A binder for this face of the ribosome maturation factor RimM, from Leptotrichiaceae, has two kinds of chemistry to satisfy. The site offers exposed hydrophobic side chains, but many sit in loops among charged residues and backbone groups that like to hydrogen-bond with water. The problem is to cover the greasy parts without stranding the polar ones.

The target sequence is: MSDVYYVGHITTTHKLMGAVKISTSFPILEDIVGKRVIASKNDNIKILFVKKVEGFNGKRAIISFNEINGIDDAKEIIDADISIRKDLVPEYEEEKSIIGYKVLNFNKSIGQVVDVMENKAQDILVVKGEKEILIPFIDVFVKEIDDEREEIQVELIEGML

The starting design is a 76-residue minibinder built from a helix and five strands: MRKLPKSEKAKDAVKELLEALEKGEDKVVFEDEFYKVTFDPKTFELTIEYPNGDKLIMRWYKEDGKVKAKVREELN

Co-folded model of the target and the binder:
């Protein structure tokens, strides 16, 4: 079923009892404990129950599964992609990409989002229309994001155009 | 992507900044609990400062008749 969230990618084994390292940015990773996940590798699909999640730092974690109890079994799932059915994490809502959204300055179209500069202090929208416009992603300037219409309302100072 | 902070004070911020600029103020400042924005209309420089001291600085300038922006960060 196409109703899954991507969770992460299994990179290596961890120790000898079947745990693995996963590369993941899934924000509610610890909420998948005790739930069924789909491991997919080379068109081979396995259903695994998550036993434990350890050491999640927003990019990586250690995961063990009820079905994987030794290093030989763990090696078989290296390079697998992990997904979870959306109905198993109903409180989670994946943040939608705003690339391609139309941008309106005081209700006038000025282009569409072509990129987001992800800086450490402040993200910046890169908007392309007749020209390229950089908009700090703060509510002084960004007034509304409408995911249904795929539109962003902004209010800019004259010199920013 | 970071979540957009929502502030009731920011709702009319650009209108207030534009009104201050029309009155000829040298610099305009918006500040709430999330950040402080300073805009200098003479240099076209905008600074966003966060409570932890991080700053984003943007300056607009014209090049070949087109407006461009330069961006830098100062991290605490």
């Amino acid at each position: 079923m196409s109703d899954v969230y991507y969770v992460g990618h299994i990179t290596t084994t961890h120790k000898l009892m079947g745990a693995v390292k996963i590369s993941t940015s899934f924000p509610i990773l610890e909420d998948i404990v005790g739930k069924r996940v789909i491991a997919s590798k080379n068109d081979n699909i396995k259903i695994l129950f998550v036993k434990k999640v350890e050491g999640f730092n927003g990019k990586r974690a250690i995961i063990s599964f009820n079905e994987i109890n030794g290093i030989d079994d763990a090696k078989e799932i290296i390079d697998a992609d992990i997904s979870i059915r959306k109905d198993l994490v109903p409180e989670y809502e994946e943040e939608k990409s705003i690339i391609g959204y139309k941008v309106l300055n005081f209700n006038k179209s000025i282009g569409q989002v072509v990129d987001v500069m992800e800086n450490k202090a402040q993200d910046i929208l890169v908007v392309k229309g007749e020209k390229e416009i950089l908009i700090p992603f703060i509510d002084v300037f960004v007034k509304e994001i409408d995911d249904e219409r795929e539109e962003i309302q902004v209010e800019l100072i004259e010199g920013m155009l | 992507m970071r979540k957009l902070p929502k502030s009731e004070k920011a709702k009319d911020a650009v209108k207030e900044l534009l009104e201050a600029l029309e009155k000829g103020e040298d610099k305009v400042v918006f500040e709430d609990e999330f950040y402080k924005v300073t805009f200098d209309p003479k240099t076209f420089e905008l600074t966003i400062e966060y409570p932890n001291g991080d700053k984003l600085i943007m300056r607009w300038y014209k090049e070949d008749g087109k407006v461009k922006a330069k961006v830098r960060e100062e991290l605490n």

All structures and binding effects here are model predictions, and experiments might show otherwise. Every target residue mentioned is numbered 95 or above, so lower numbers belong to the binder. Each candidate is made from the current lead, initially the starting design, and compared with it.

The first candidate, K55I, is predicted to bind about as well as the start. This strand 4 lysine only grazes the target's A121, and isoleucine finds no lasting contact, so the added hydrophobicity has little to work with.

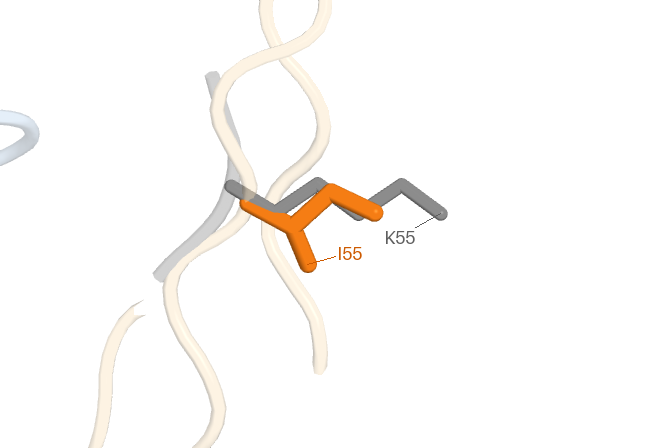
K55I has no target residue near enough to draw; close-ups show the old side chain in gray, the new one in orange and any target residues in blue. Each close-up shows one of several predicted models, with close polar atoms joined by dashes; the text counts only contacts that most of the models share.

F44Q with W60I is predicted to bind worse. In the current lead, F44 on strand 3 rests on the target's G159, and W60 on strand 4 covers G159 and M160. The candidate cannot be placed reliably, so its contacts are unknown. Losing aromatic surface is a plausible cause, though either substitution could be responsible.

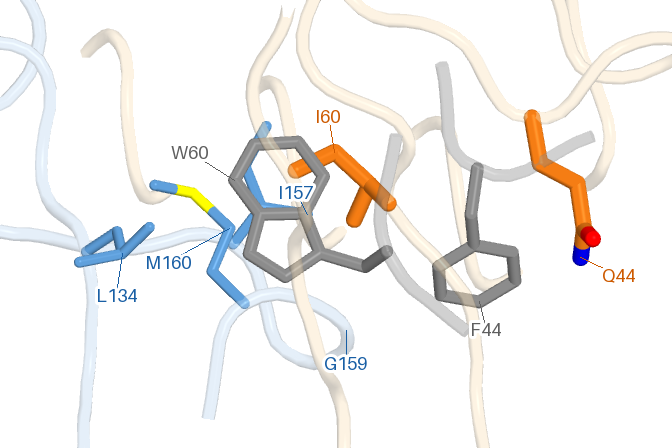
W60I and F44Q, laid onto the earlier design's pose, with target residues L134, I157, G159 and M160.

K11R leaves predicted binding unchanged. This helix position hydrogen-bonds to the target's K143 through its backbone, which arginine supplies just as lysine does.

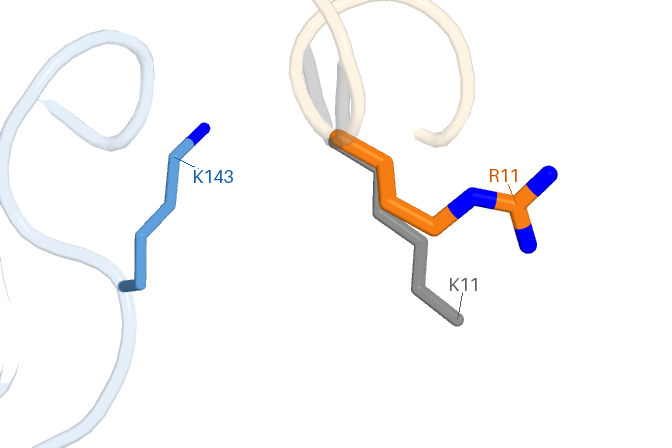
K11R beside the target's K143.

Pairing A13I with L18F also makes no clear difference to predicted binding. On the helix, I13 stays against the target's V140, while F18 keeps I157 and reaches F106. Meanwhile the binder's Y35 loses its hydrogen bonds to the backbone of D139 and V140, which may offset the extra packing.

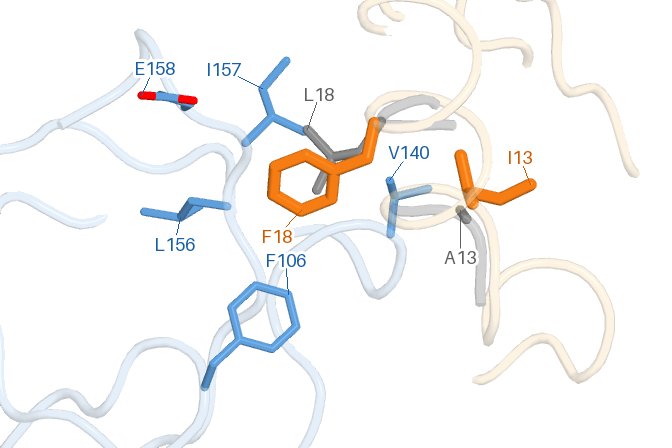
L18F and A13I with target residues F106, V140, L156, I157 and E158.

With V37I and E73Y, the binder is predicted to bind worse. I37 on strand 2 gains packing against the target's V140 and F141. On strand 5, however, E73 hydrogen-bonds to the backbone of the target's K120, A121 and Q122, whereas tyrosine engages only N119. A carboxylate can accept several hydrogen bonds from a loop, and a bulky ring may fit there poorly.

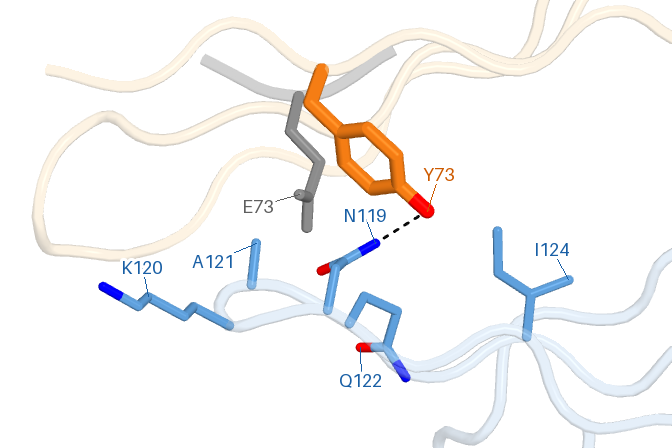
E73Y with target residues N119, K120, A121, Q122 and I124.

R2W plus L4R comes out level in predicted binding. In the binder's N-terminal loop, position 2 trades hydrogen bonds with the target's K120, A121 and D123 for packing on I98, F137 and I145. R4 gives up most of leucine's contact around F137, and M1 loses its packing too. The gains and losses may cancel.

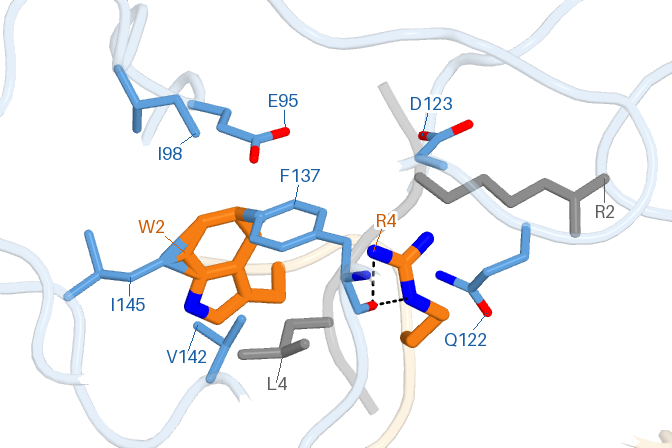
R2W and L4R, with the old binder laid onto the new pose, near target residues including I98, D123, F137 and I145.

A candidate carrying P5G and E73Y is predicted to bind worse. Loop position 5 only brushes the target's D139 either way, while Y73 again exchanges the backbone hydrogen bonds for one to N119. E73Y is the common factor in two setbacks and so the likelier cause, although neither candidate isolates it.

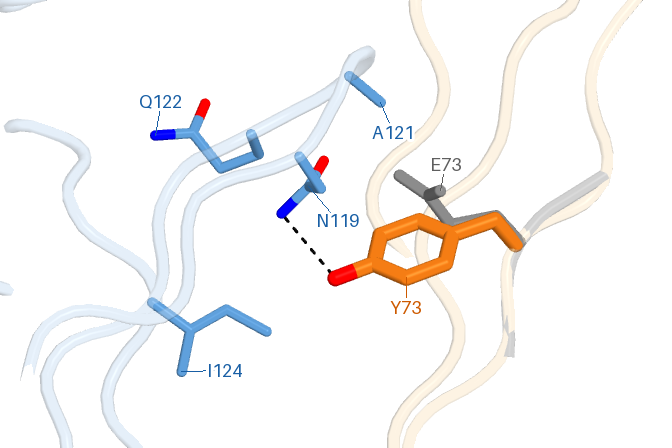
E73Y, with the old binder laid onto the new pose, beside target residues N119, A121, Q122 and I124.

K11H is predicted to bind neither better nor worse. Histidine keeps the backbone hydrogen bond to the target's K143, again suggesting that this side chain matters little.

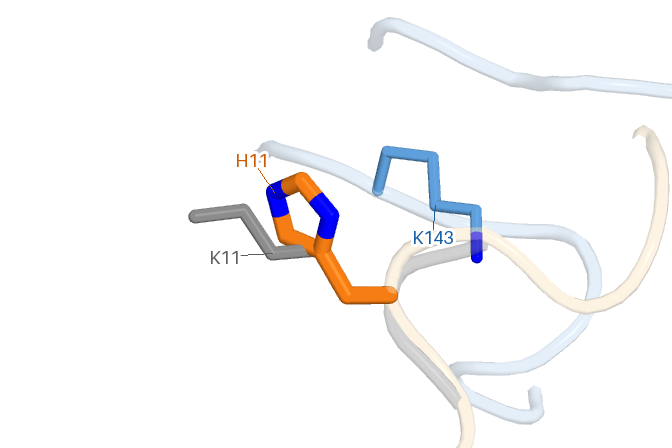
K11H next to the target's K143.

Predicted binding holds steady with V67M. On strand 5, valine touches the target's L161, while methionine has no stable partner. That contact is either dispensable or balanced by a new one between the binder's V14 and the target's F106.

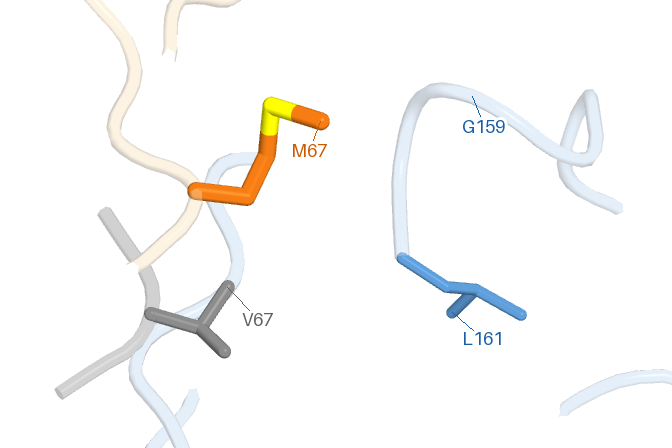
V67M with target residues G159 and L161.

Together, P5K and L75Y give a design that is predicted to bind better. K5 remains at the fringe of the target's D139, and Y75, in the C-terminal loop, lies against K120 as leucine did. The binder's L56 gains contact with P136, while E73 stops packing on K120. An aromatic face can suit a lysine side chain, but the contacts do not reveal which substitution helps. Both are carried forward in the current lead.

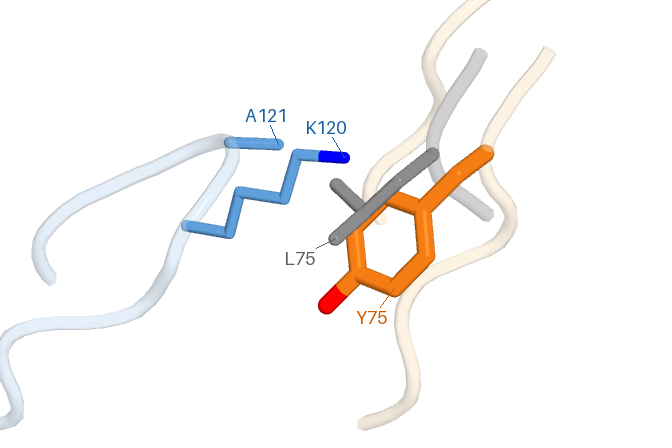
L75Y with target residues K120 and A121.

L4M with L17F is predicted to bind much like this new lead. M4 reproduces leucine's contacts with the target's F137, I138, D139 and V142. On the helix, F17 settles against I157, which leucine hardly reaches, without a net benefit.

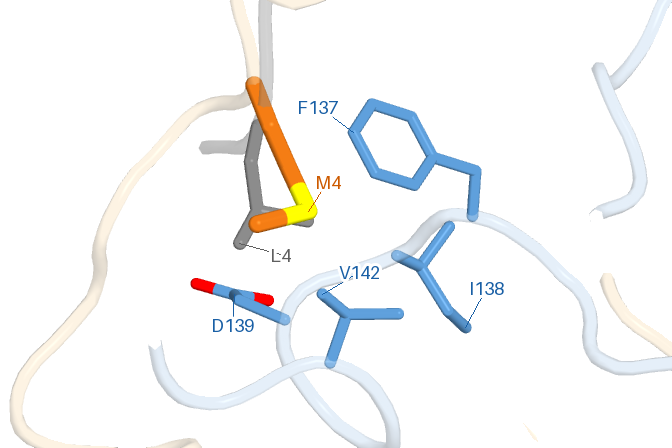
L4M among target residues F137, I138, D139 and V142.

V14L has no appreciable effect on predicted binding. From the helix, valine contacts the target's V140, F141, E155 and L156, while leucine keeps only E155. The binder's K11 and Y35 lose hydrogen bonds as well, and the contacts do not explain why this is tolerated.

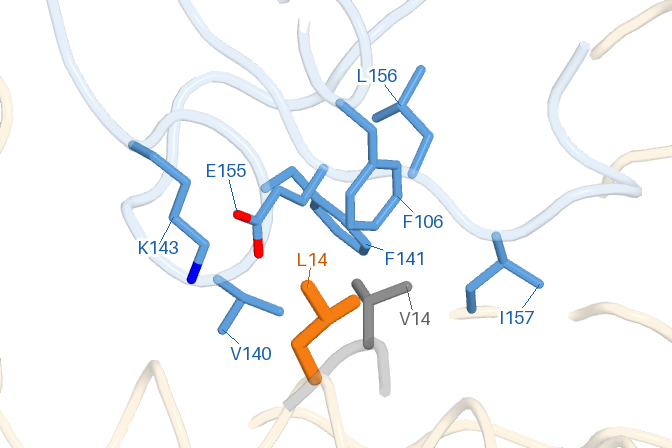
V14L with target residues including V140, F141, E155 and L156.

The charge reversal E19K is neutral for predicted binding. Neither side chain at this helix position makes a persistent contact with RimM.

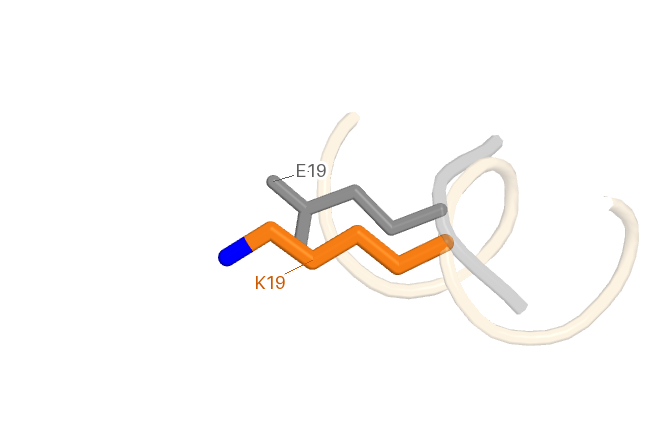
E19K, with no target residue close enough to show.

M1Y is predicted to bind about as well as the current lead. Tyrosine keeps the target's I98 and F137, swaps V116 for K96 and I145, and moves its backbone hydrogen bond from E118 to E95. The binder's N-terminus seems to have several comparable resting places.

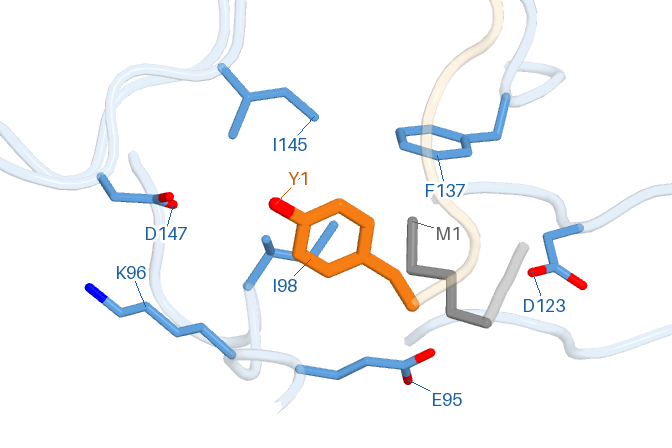
M1Y with target residues including E95, K96, I98, F137 and I145.

Combining V14L with E73S leaves predicted binding where it is. L14 now touches the target's F106, E155 and I157. Serine loses glutamate's hydrogen bonds to the target loop, but the binder's D54 forms a salt bridge with K120, perhaps compensating. Those hydrogen bonds therefore look replaceable, and the trouble with tyrosine at 73 may owe something to its bulk.

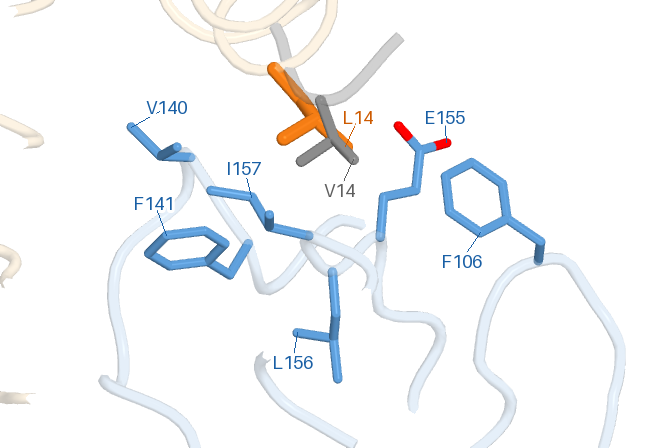
V14L with target residues including F106, V140, E155 and I157.

L17M is predicted to bind better, and it joins the current lead. Where leucine only skims the target's I157, methionine packs against both F141 and I157. Its longer, unbranched chain probably fits between them, whereas the earlier phenylalanine engaged only I157. Neighbors adjust too: the binder's F44 gains I157, V67 gains M160, and V14 leaves V140 and F141 for F106.

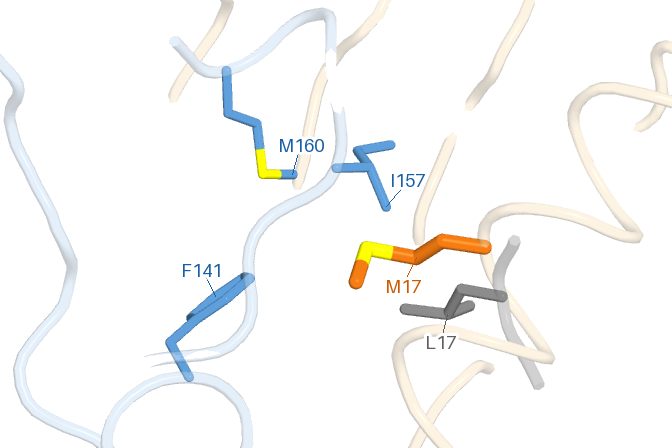
L17M with target residues F141, I157 and M160.

With L56F, the design is predicted to bind better, so this substitution is kept too. In the preceding model, the strand 4 leucine contacts the target's Q122 and I124. Phenylalanine holds both and adds P136. Aromatic rings pack well against proline, which may explain the gain, even as the binder's I48 shifts from P136 to Q122.

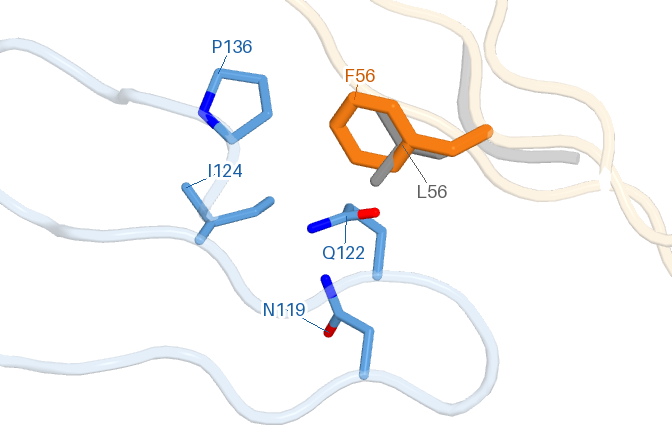
L56F with target residues N119, Q122, I124 and P136.

F30L with W60R is predicted to bind far worse. L30 on strand 1 still meets the target's V140. R60, though, loses tryptophan's packing on M160, and the binder's V67 comes away from G159, M160 and L161. A charge beside this hydrophobic tail is the likelier problem, although F30L may contribute.

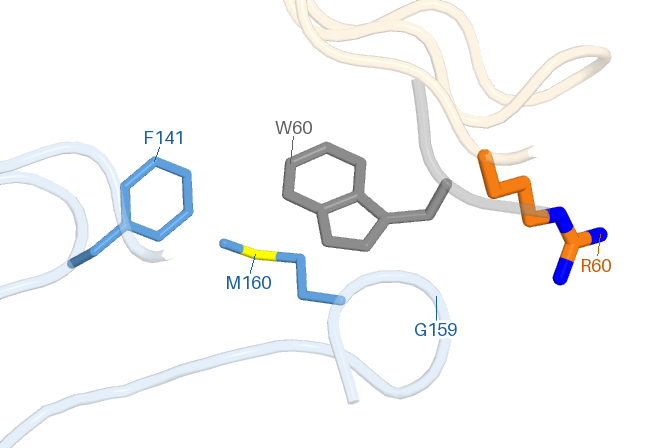
W60R with target residues F141, G159 and M160.

On its own, W60Y is predicted to bind worse. Tyrosine retains the target's M160 and even adds a hydrogen bond to the backbone of L134. Yet the binder's M17 loses F141, and both V14 and F44 lose I157. Tryptophan's larger ring may support the surrounding packing in a way the new hydrogen bond cannot replace.

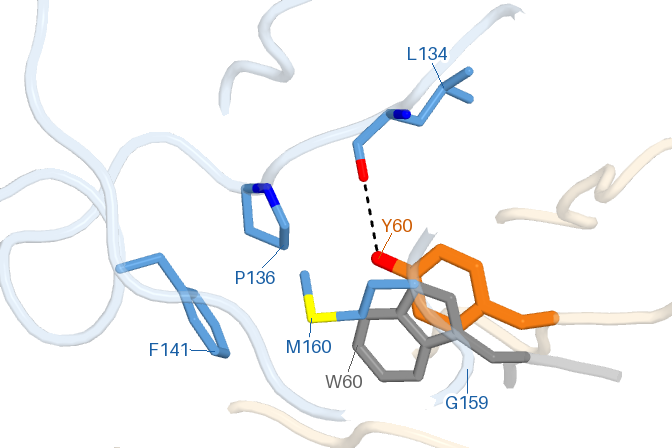
W60Y with target residues L134, P136, F141, G159 and M160.

The best design overall carries P5K, L17M, L56F and L75Y. It is predicted to bind far better than the start, and its interface is modelled with confidence.

Its sequence is: MRKLKKSEKAKDAVKEMLEALEKGEDKVVFEDEFYKVTFDPKTFELTIEYPNGDKFIMRWYKEDGKVKAKVREEYN

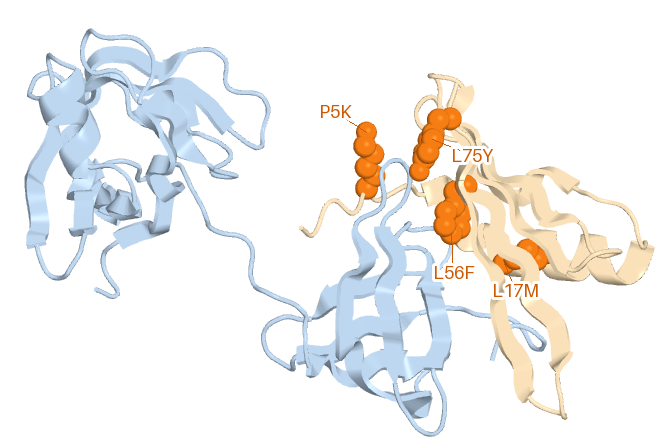
The whole final complex, with RimM in pale blue, the binder in pale orange and the side chains that differ from the start as orange spheres.

The predictions favor a binder that fits closely over the target's hydrophobic surface. That means a flexible methionine at 17 against F141 and I157, phenylalanine at 56 across Q122, I124 and P136, and tryptophan at 60 on M160, with F44 and V67 packing nearby. Tyrosine at 75 beside the target's K120 and lysine at 5 are favored as a pair. At 73, glutamate suits the backbone of the target's K120 to Q122 loop, and serine is tolerated alongside V14L.

The models argue against replacing W60, even with another aromatic residue such as tyrosine, and probably against a bulky ring at 73. The substitutions tried at binder positions 1, 11, 19 and 55 change little. Extra contacts alone do not guarantee better predicted binding: the gains traceable to single substitutions come from hydrophobic side chains shaped to reach F141, I157 and P136.